# Replacements in a nanobody against a DUF1652 protein

The target, a DUF1652 domain-containing protein from Pseudomonadaceae: MNPPSCHDVAELLHRSYPLFDFTCDRQEDGRYLISLQSRYTSTPRTNVIGIHGNELRTDRQVRDLGMELICGLM

The starting nanobody, numbered sequentially: EVQLVESGGGLVQPGGSLRLSCTTSTSIDNIFRTGWYRQAPGKQRELVASISRRGYIMYADSMKGRFTISRDNARNTVFLEMNNLTTEDTAVYYCNAKVLGEDGPIPHYWGQGTQVTVSS

The target site combines a strand (Thr46 to Ile49) with a helical face (Leu65 to Leu73) and nearby Glu55. The binder's CDR2 pairs with the strand and reaches the helix, which CDR1 and CDR3 also touch. All structures and binding effects here are computed and would need experimental confirmation.

## Step 1: R33K/Y56S/I57A/Y59A

The predicted interaction between the target and this variant suffers badly. No reliable pose emerges. The binder gives up large side chains at 56, 57 and 59 that rested on target Asn47, Ile49, Ile51 and Leu65, and their combined loss may be too much. The starting design stays.

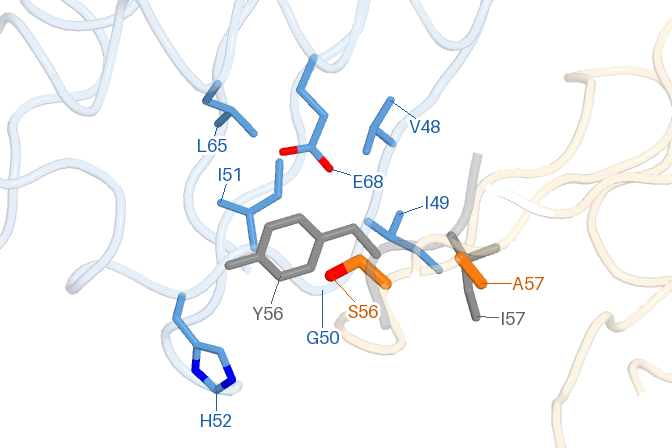
Y56S/I57A overlaid on the earlier pose near target Ile49, Ile51 and Leu65, with old side chains gray, new ones orange and target residues blue. Each close-up shows one of several predicted models, with close polar atoms joined by dashes; the text goes by what most predictions agree on, which may be fewer bonds.

## Step 2: S52T/R53T/M58F/L100I

Predicted affinity following these replacements turns out essentially unchanged, so they are dropped. Binder Phe58 covers much the same largely hydrophobic patch as methionine (target Thr46, Val48, Leu69 and Gly72), though it misses Leu73. The other replaced residues make no lasting contact.

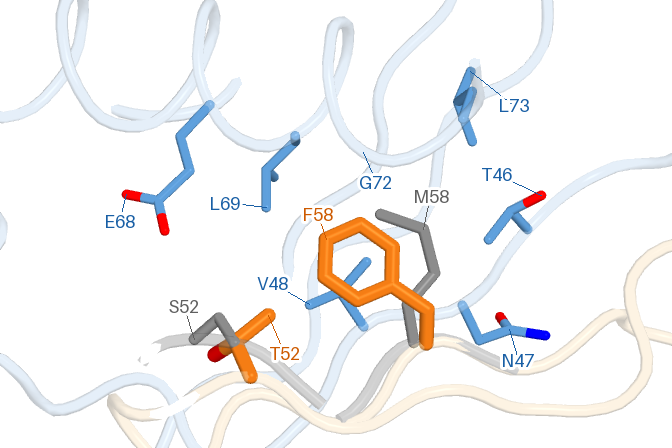
M58F/S52T with target Val48, Glu68, Leu69 and Gly72.

## Step 3: Y56F/I106L

Computed for Y56F/I106L: roughly unaltered binding. Binder Phe56 keeps tyrosine's packing and adds target Glu55 and Glu68, while Leu106 loses target Cys71. The effects may be small or may cancel, and neither replacement is kept.

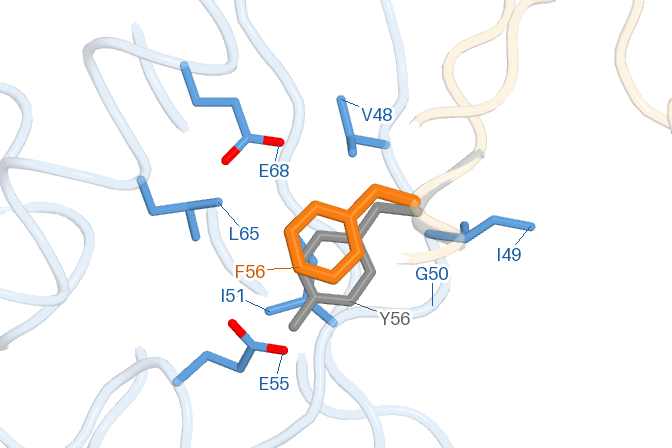
Y56F beside target Ile51, Glu55, Leu65 and Glu68.

## Step 4: I57L/K98L

As for I57L/K98L, the modelled binder ends up binding much worse, and the pair is rejected. Binder Leu57 retains the backbone hydrogen bond and packing with target Ile49. However, Leu98 loses lysine's contact with target Gly72, and binder Arg54 loses its salt bridge to target Glu68. Either replacement could be responsible.

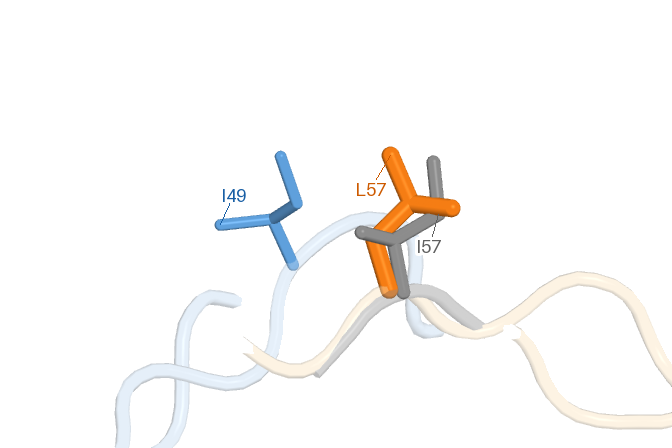
I57L against target Ile49.

## Step 5: R54K/Y59R

There is reason to expect that R54K/Y59R makes binding neither stronger nor weaker. Binder Lys54 preserves the positive charge and the salt bridges to target Glu55 and Glu68. Arg59 loses tyrosine's packing but keeps the backbone bond to target Asn47, suggesting that the ring is dispensable. The starting design stays.

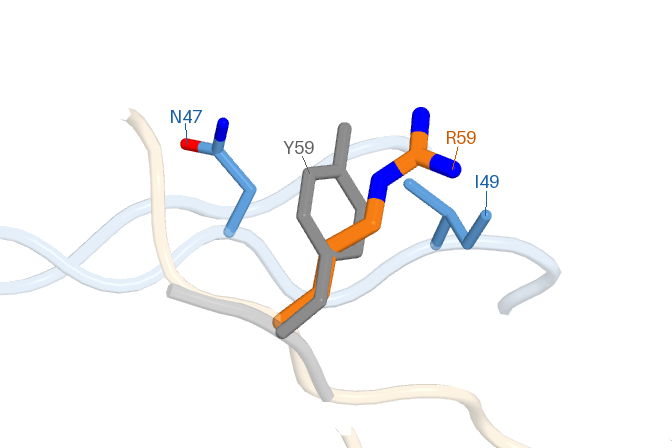
Y59R near target Asn47 and Ile49.

## Step 6: D29S/P105E

The predicted interaction with the D29S/P105E variant is largely unaffected. Neither binder position holds a contact before or after, which fits the result. The pair is dropped.

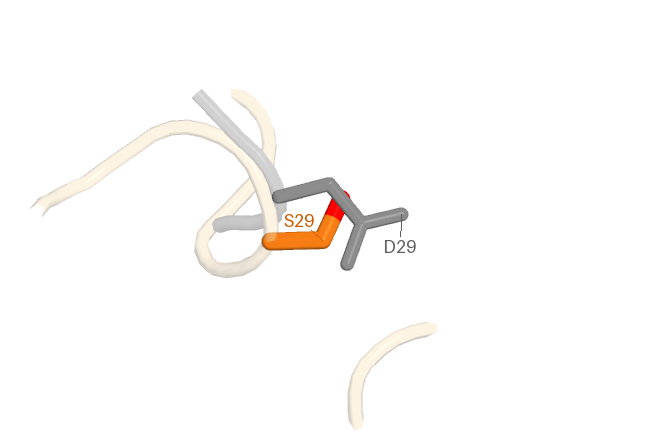
D29S, with no target residue near enough to draw.

## Step 7: F32A/I57P/M58N/Y59M

Predicted affinity following this set turns out far lower, so it is rejected. The model cannot place the binder reliably. Proline at binder position 57 lacks the backbone NH used in strand pairing, and Asn58 offers a polar group to a hydrophobic patch. Both are plausible causes, though neither is isolated.

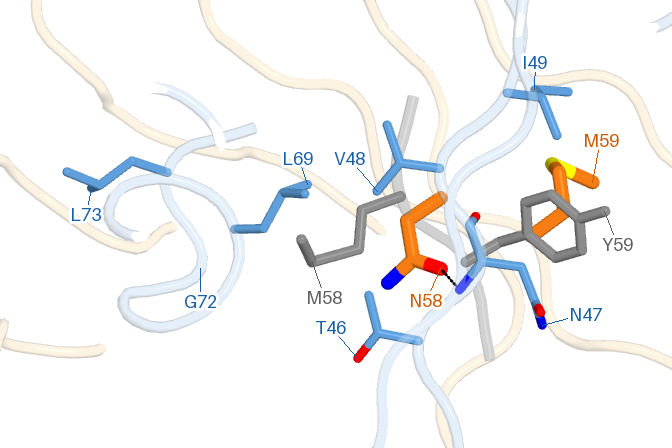
M58N/Y59M with target Asn47, Val48, Ile49 and Leu69.

## Step 8: T34V/H108N

Computed for T34V/H108N: tighter binding, making this the best design so far. Binder Asn108 hydrogen-bonds to the backbone of target Met74 just as histidine did, and position 34 stays out of contact. The contacts do not explain the gain.

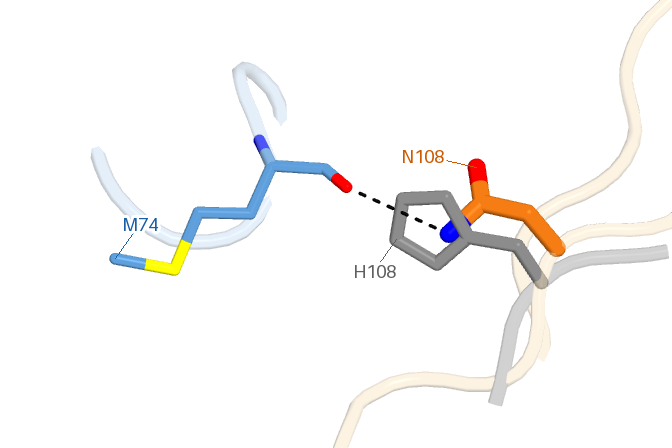
H108N beside target Met74.

## Step 9: F32S/Y59S

As for F32S/Y59S, the modelled binder ends up binding about as well as before, and the pair is dropped. Binder Ser32 loses packing on target Glu68 and Cys71, while Ser59 keeps only the backbone bond to target Asn47. New contacts from binder Tyr37 to target Gly72 and Met74 may offset these and other losses.

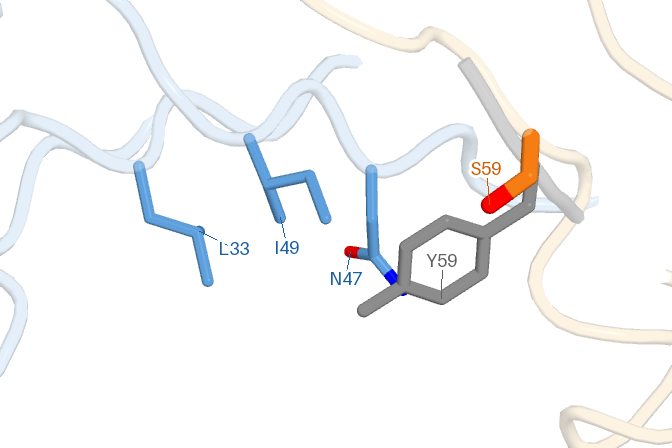
Y59S near target Asn47 and Ile49.

## Step 10: R33K/M58L/Y59N/N108H

There is reason to expect that this set makes binding much weaker, and it is rejected. No dependable pose remains. Branched leucine may fit the patch under binder position 58 less well than methionine, but the other replacements, including the return to His108, could contribute.

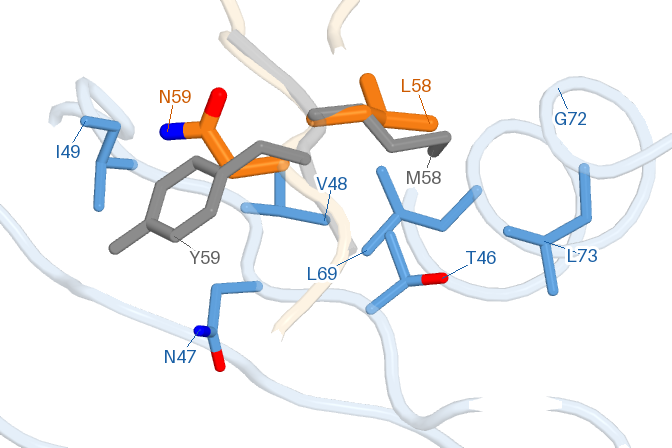
M58L/Y59N with target Asn47, Val48, Leu69 and Leu73.

## Step 11: R54T/Y56S/Y59R/K98G

The predicted interaction with this variant is about the same, so it is not kept. Binder Thr54 trades salt bridges for a hydrogen bond to target Glu55, Ser56 packs only on target Ile51, and Gly98 loses contact. Binder Tyr37 again engages target Gly72 and Met74, perhaps compensating. Evidently the original side chains are not strictly required.

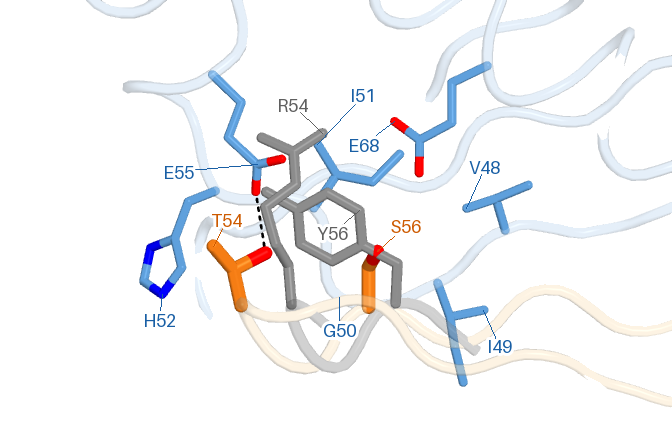
Y56S/R54T near target Ile51, Glu55 and Glu68.

## Step 12: R33I/M58F/G101L/P105R

Predicted affinity following these replacements turns out higher, and all carry forward. Binder Ile33 packs on target Gly72, which arginine only grazed; glycine's missing side chain leaves room for such an approach. Phe58 covers the hydrophobic patch, and binder Tyr56 gains packing on target Val48 and a hydrogen bond to Glu55. M58F was in a neutral set in step 2, so it cannot simply take the credit.

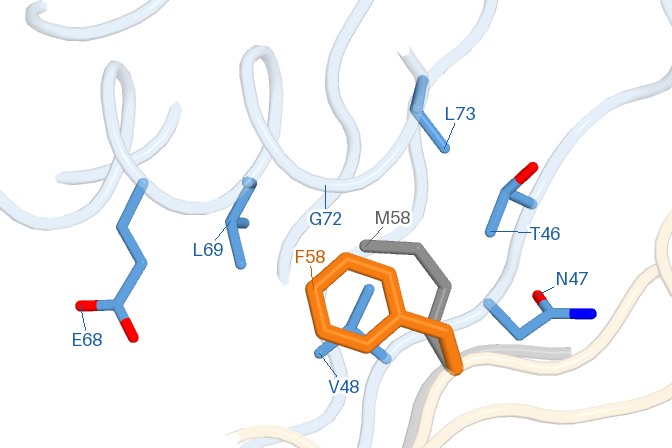
M58F over target Thr46, Val48, Leu69 and Gly72.

## Step 13: F32Y/I33T/Y56H/I106L

Computed for this set: little change in binding, so it is dropped. Binder Thr33 only brushes target Gly72, and packing thins at the other replaced positions. Hydrogen bonds from binder His56 to target Glu55 and Glu68 may make up the difference.

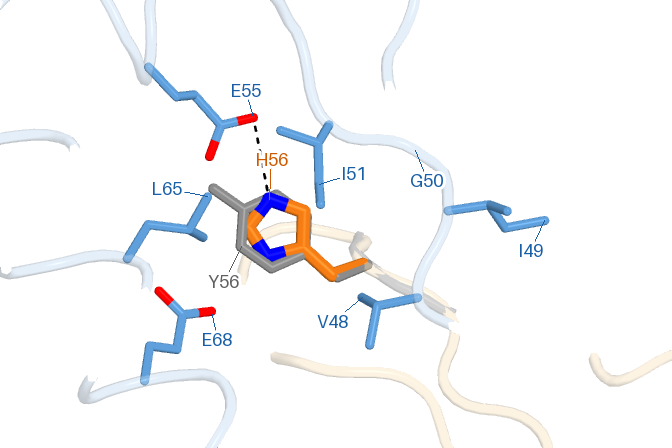
Y56H among target Ile51, Glu55 and Glu68.

## Step 14: I57M/F58L

As for I57M/F58L, the modelled binder ends up binding worse, and the pair is rejected. Both residues keep their predecessors' partners, but binder Arg54 loses its salt bridge to target Glu55, Tyr56 leaves target Val48, and Tyr59 stops packing on target Asn47. The new shapes may seat CDR2 less well.

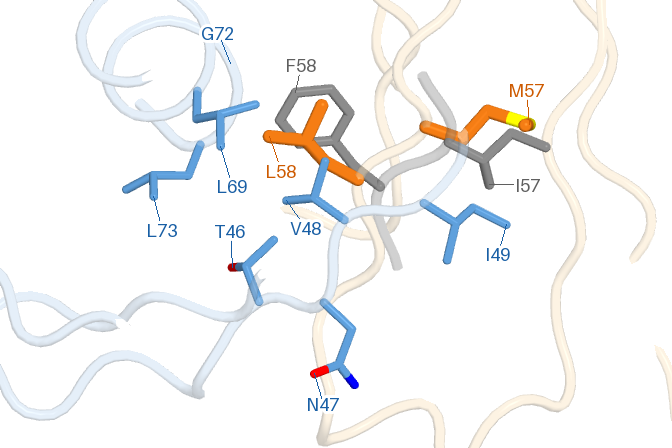
F58L/I57M against target Val48, Ile49 and Leu69.

## Step 15: I33A/S52R/I57A/N108Y

There is reason to expect that this set makes binding far weaker, so it is discarded. The pose shifts, and binder Ala57 loses both the backbone bond and the packing with target Ile49. Binder Arg52 forms salt bridges to target Glu55 and Glu68, and Tyr108 reaches the helix, but these gains apparently cannot make up for the lost fit.

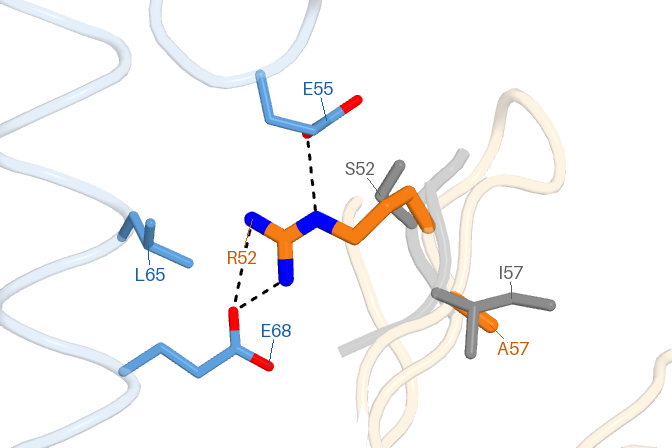
I57A/S52R near target Glu55, Leu65 and Glu68, with the old binder overlaid on the new pose.

## Step 16: F32Y/Y56E/I57Y/N108H

The predicted interaction with this variant is broadly unaffected, and it is not kept. Binder Glu56 puts a negative charge near target Glu55 and Glu68, which is normally unfavorable. New hydrogen bonds from binder Tyr32 to target Glu68, and from Tyr37 to the target backbone, may balance it. Binder Tyr57 preserves the pairing and packing with target Ile49.

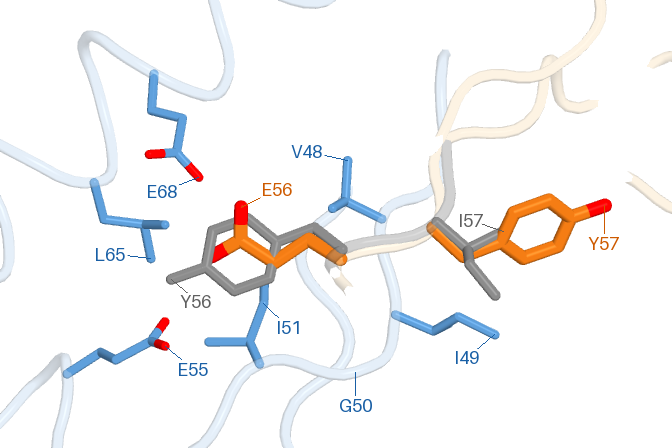
Y56E/I57Y near target Ile49, Glu55 and Glu68.

## Step 17: D29S/Y59Q/L100I/P107V

Predicted affinity following this set turns out higher, giving a new best design so far. Binder Gln59 keeps the backbone bond to target Asn47 without tyrosine's packing, and the other replaced positions make no lasting contact. The contacts leave this improvement unexplained.

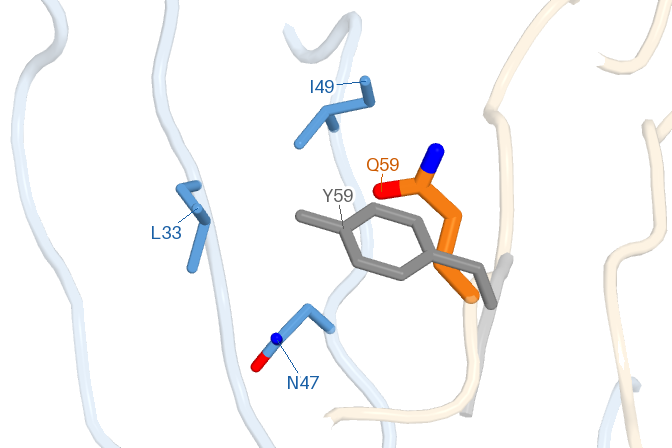
Y59Q near target Asn47 and Ile49.

## Step 18: G55T/I57L/F58V/I106V

Computed for this set: much weaker binding, so it is rejected. Binder Val58 only skims the target strand and no longer reaches Leu69, Gly72 or Leu73. Binder Leu57 loses packing on target Ile49, and Val106 hardly reaches target Cys71. The shorter side chains probably leave the interface underfilled.

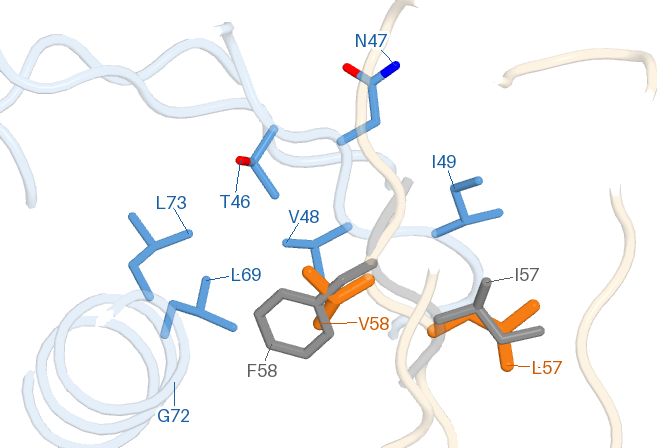
F58V/I57L with target Val48, Ile49, Leu69 and Leu73.

## Step 19: G55Y/F58I

As for G55Y/F58I, the modelled binder ends up binding far worse, and the pair is dropped. Binder Ile58 packs only on target Val48, again abandoning the helix. Tyr55 makes no lasting contact, though replacing glycine could also strain the CDR2 turn.

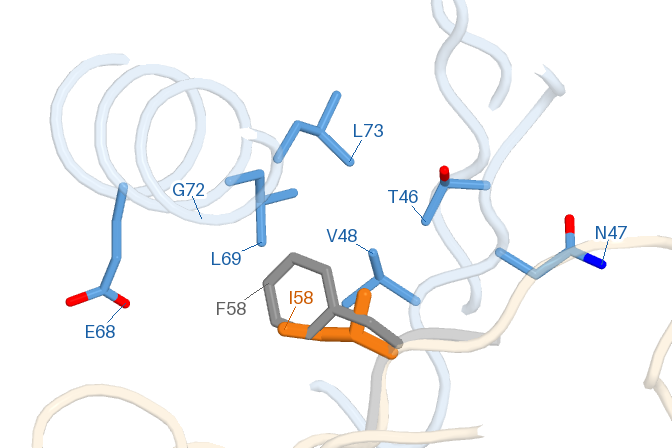
F58I with target Val48, Leu69, Gly72 and Leu73.

## The resulting design

The best design overall comes from step 17 and is predicted to bind far better than the start, with a confidently modelled interface. It carries D29S/R33I/T34V/M58F/Y59Q/L100I/G101L/P105R/P107V/H108N.

Its sequence: EVQLVESGGGLVQPGGSLRLSCTTSTSISNIFIVGWYRQAPGKQRELVASISRRGYIFQADSMKGRFTISRDNARNTVFLEMNNLTTEDTAVYYCNAKVILEDGRIVNYWGQGTQVTVSS

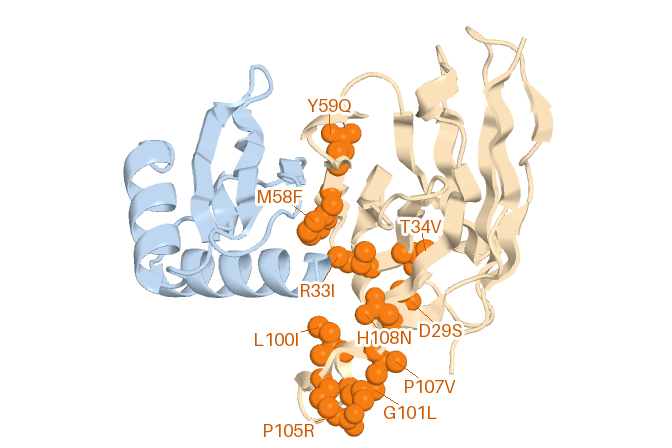
The final complex, with the target pale blue, the binder pale orange and side chains differing from the start as orange spheres.

## What this target wants

The predictions favor backbone pairing from binder positions 57 and 59 to target Ile49 and Asn47. Between them, position 58 does best with phenylalanine or methionine, spanning from target Val48 to Leu69 and Gly72. Isoleucine suits binder position 57, with tyrosine tolerated, while 59 accepts glutamine, arginine or serine.

Around this core, the favored binder places Arg54 and Tyr56 by target Glu55 and Glu68. Its Phe32, Ile33, Lys98 and Ile106 pack around target Cys71, Gly72 and Met74, and Asn108 bonds to the Met74 backbone. These outer positions are more forgiving.

The predictions argue against leucine, isoleucine, valine or asparagine at binder position 58, and against alanine, proline, leucine or methionine at 57. Each appears only alongside other replacements, so these warnings are inferences from recurring losses in the paired strand.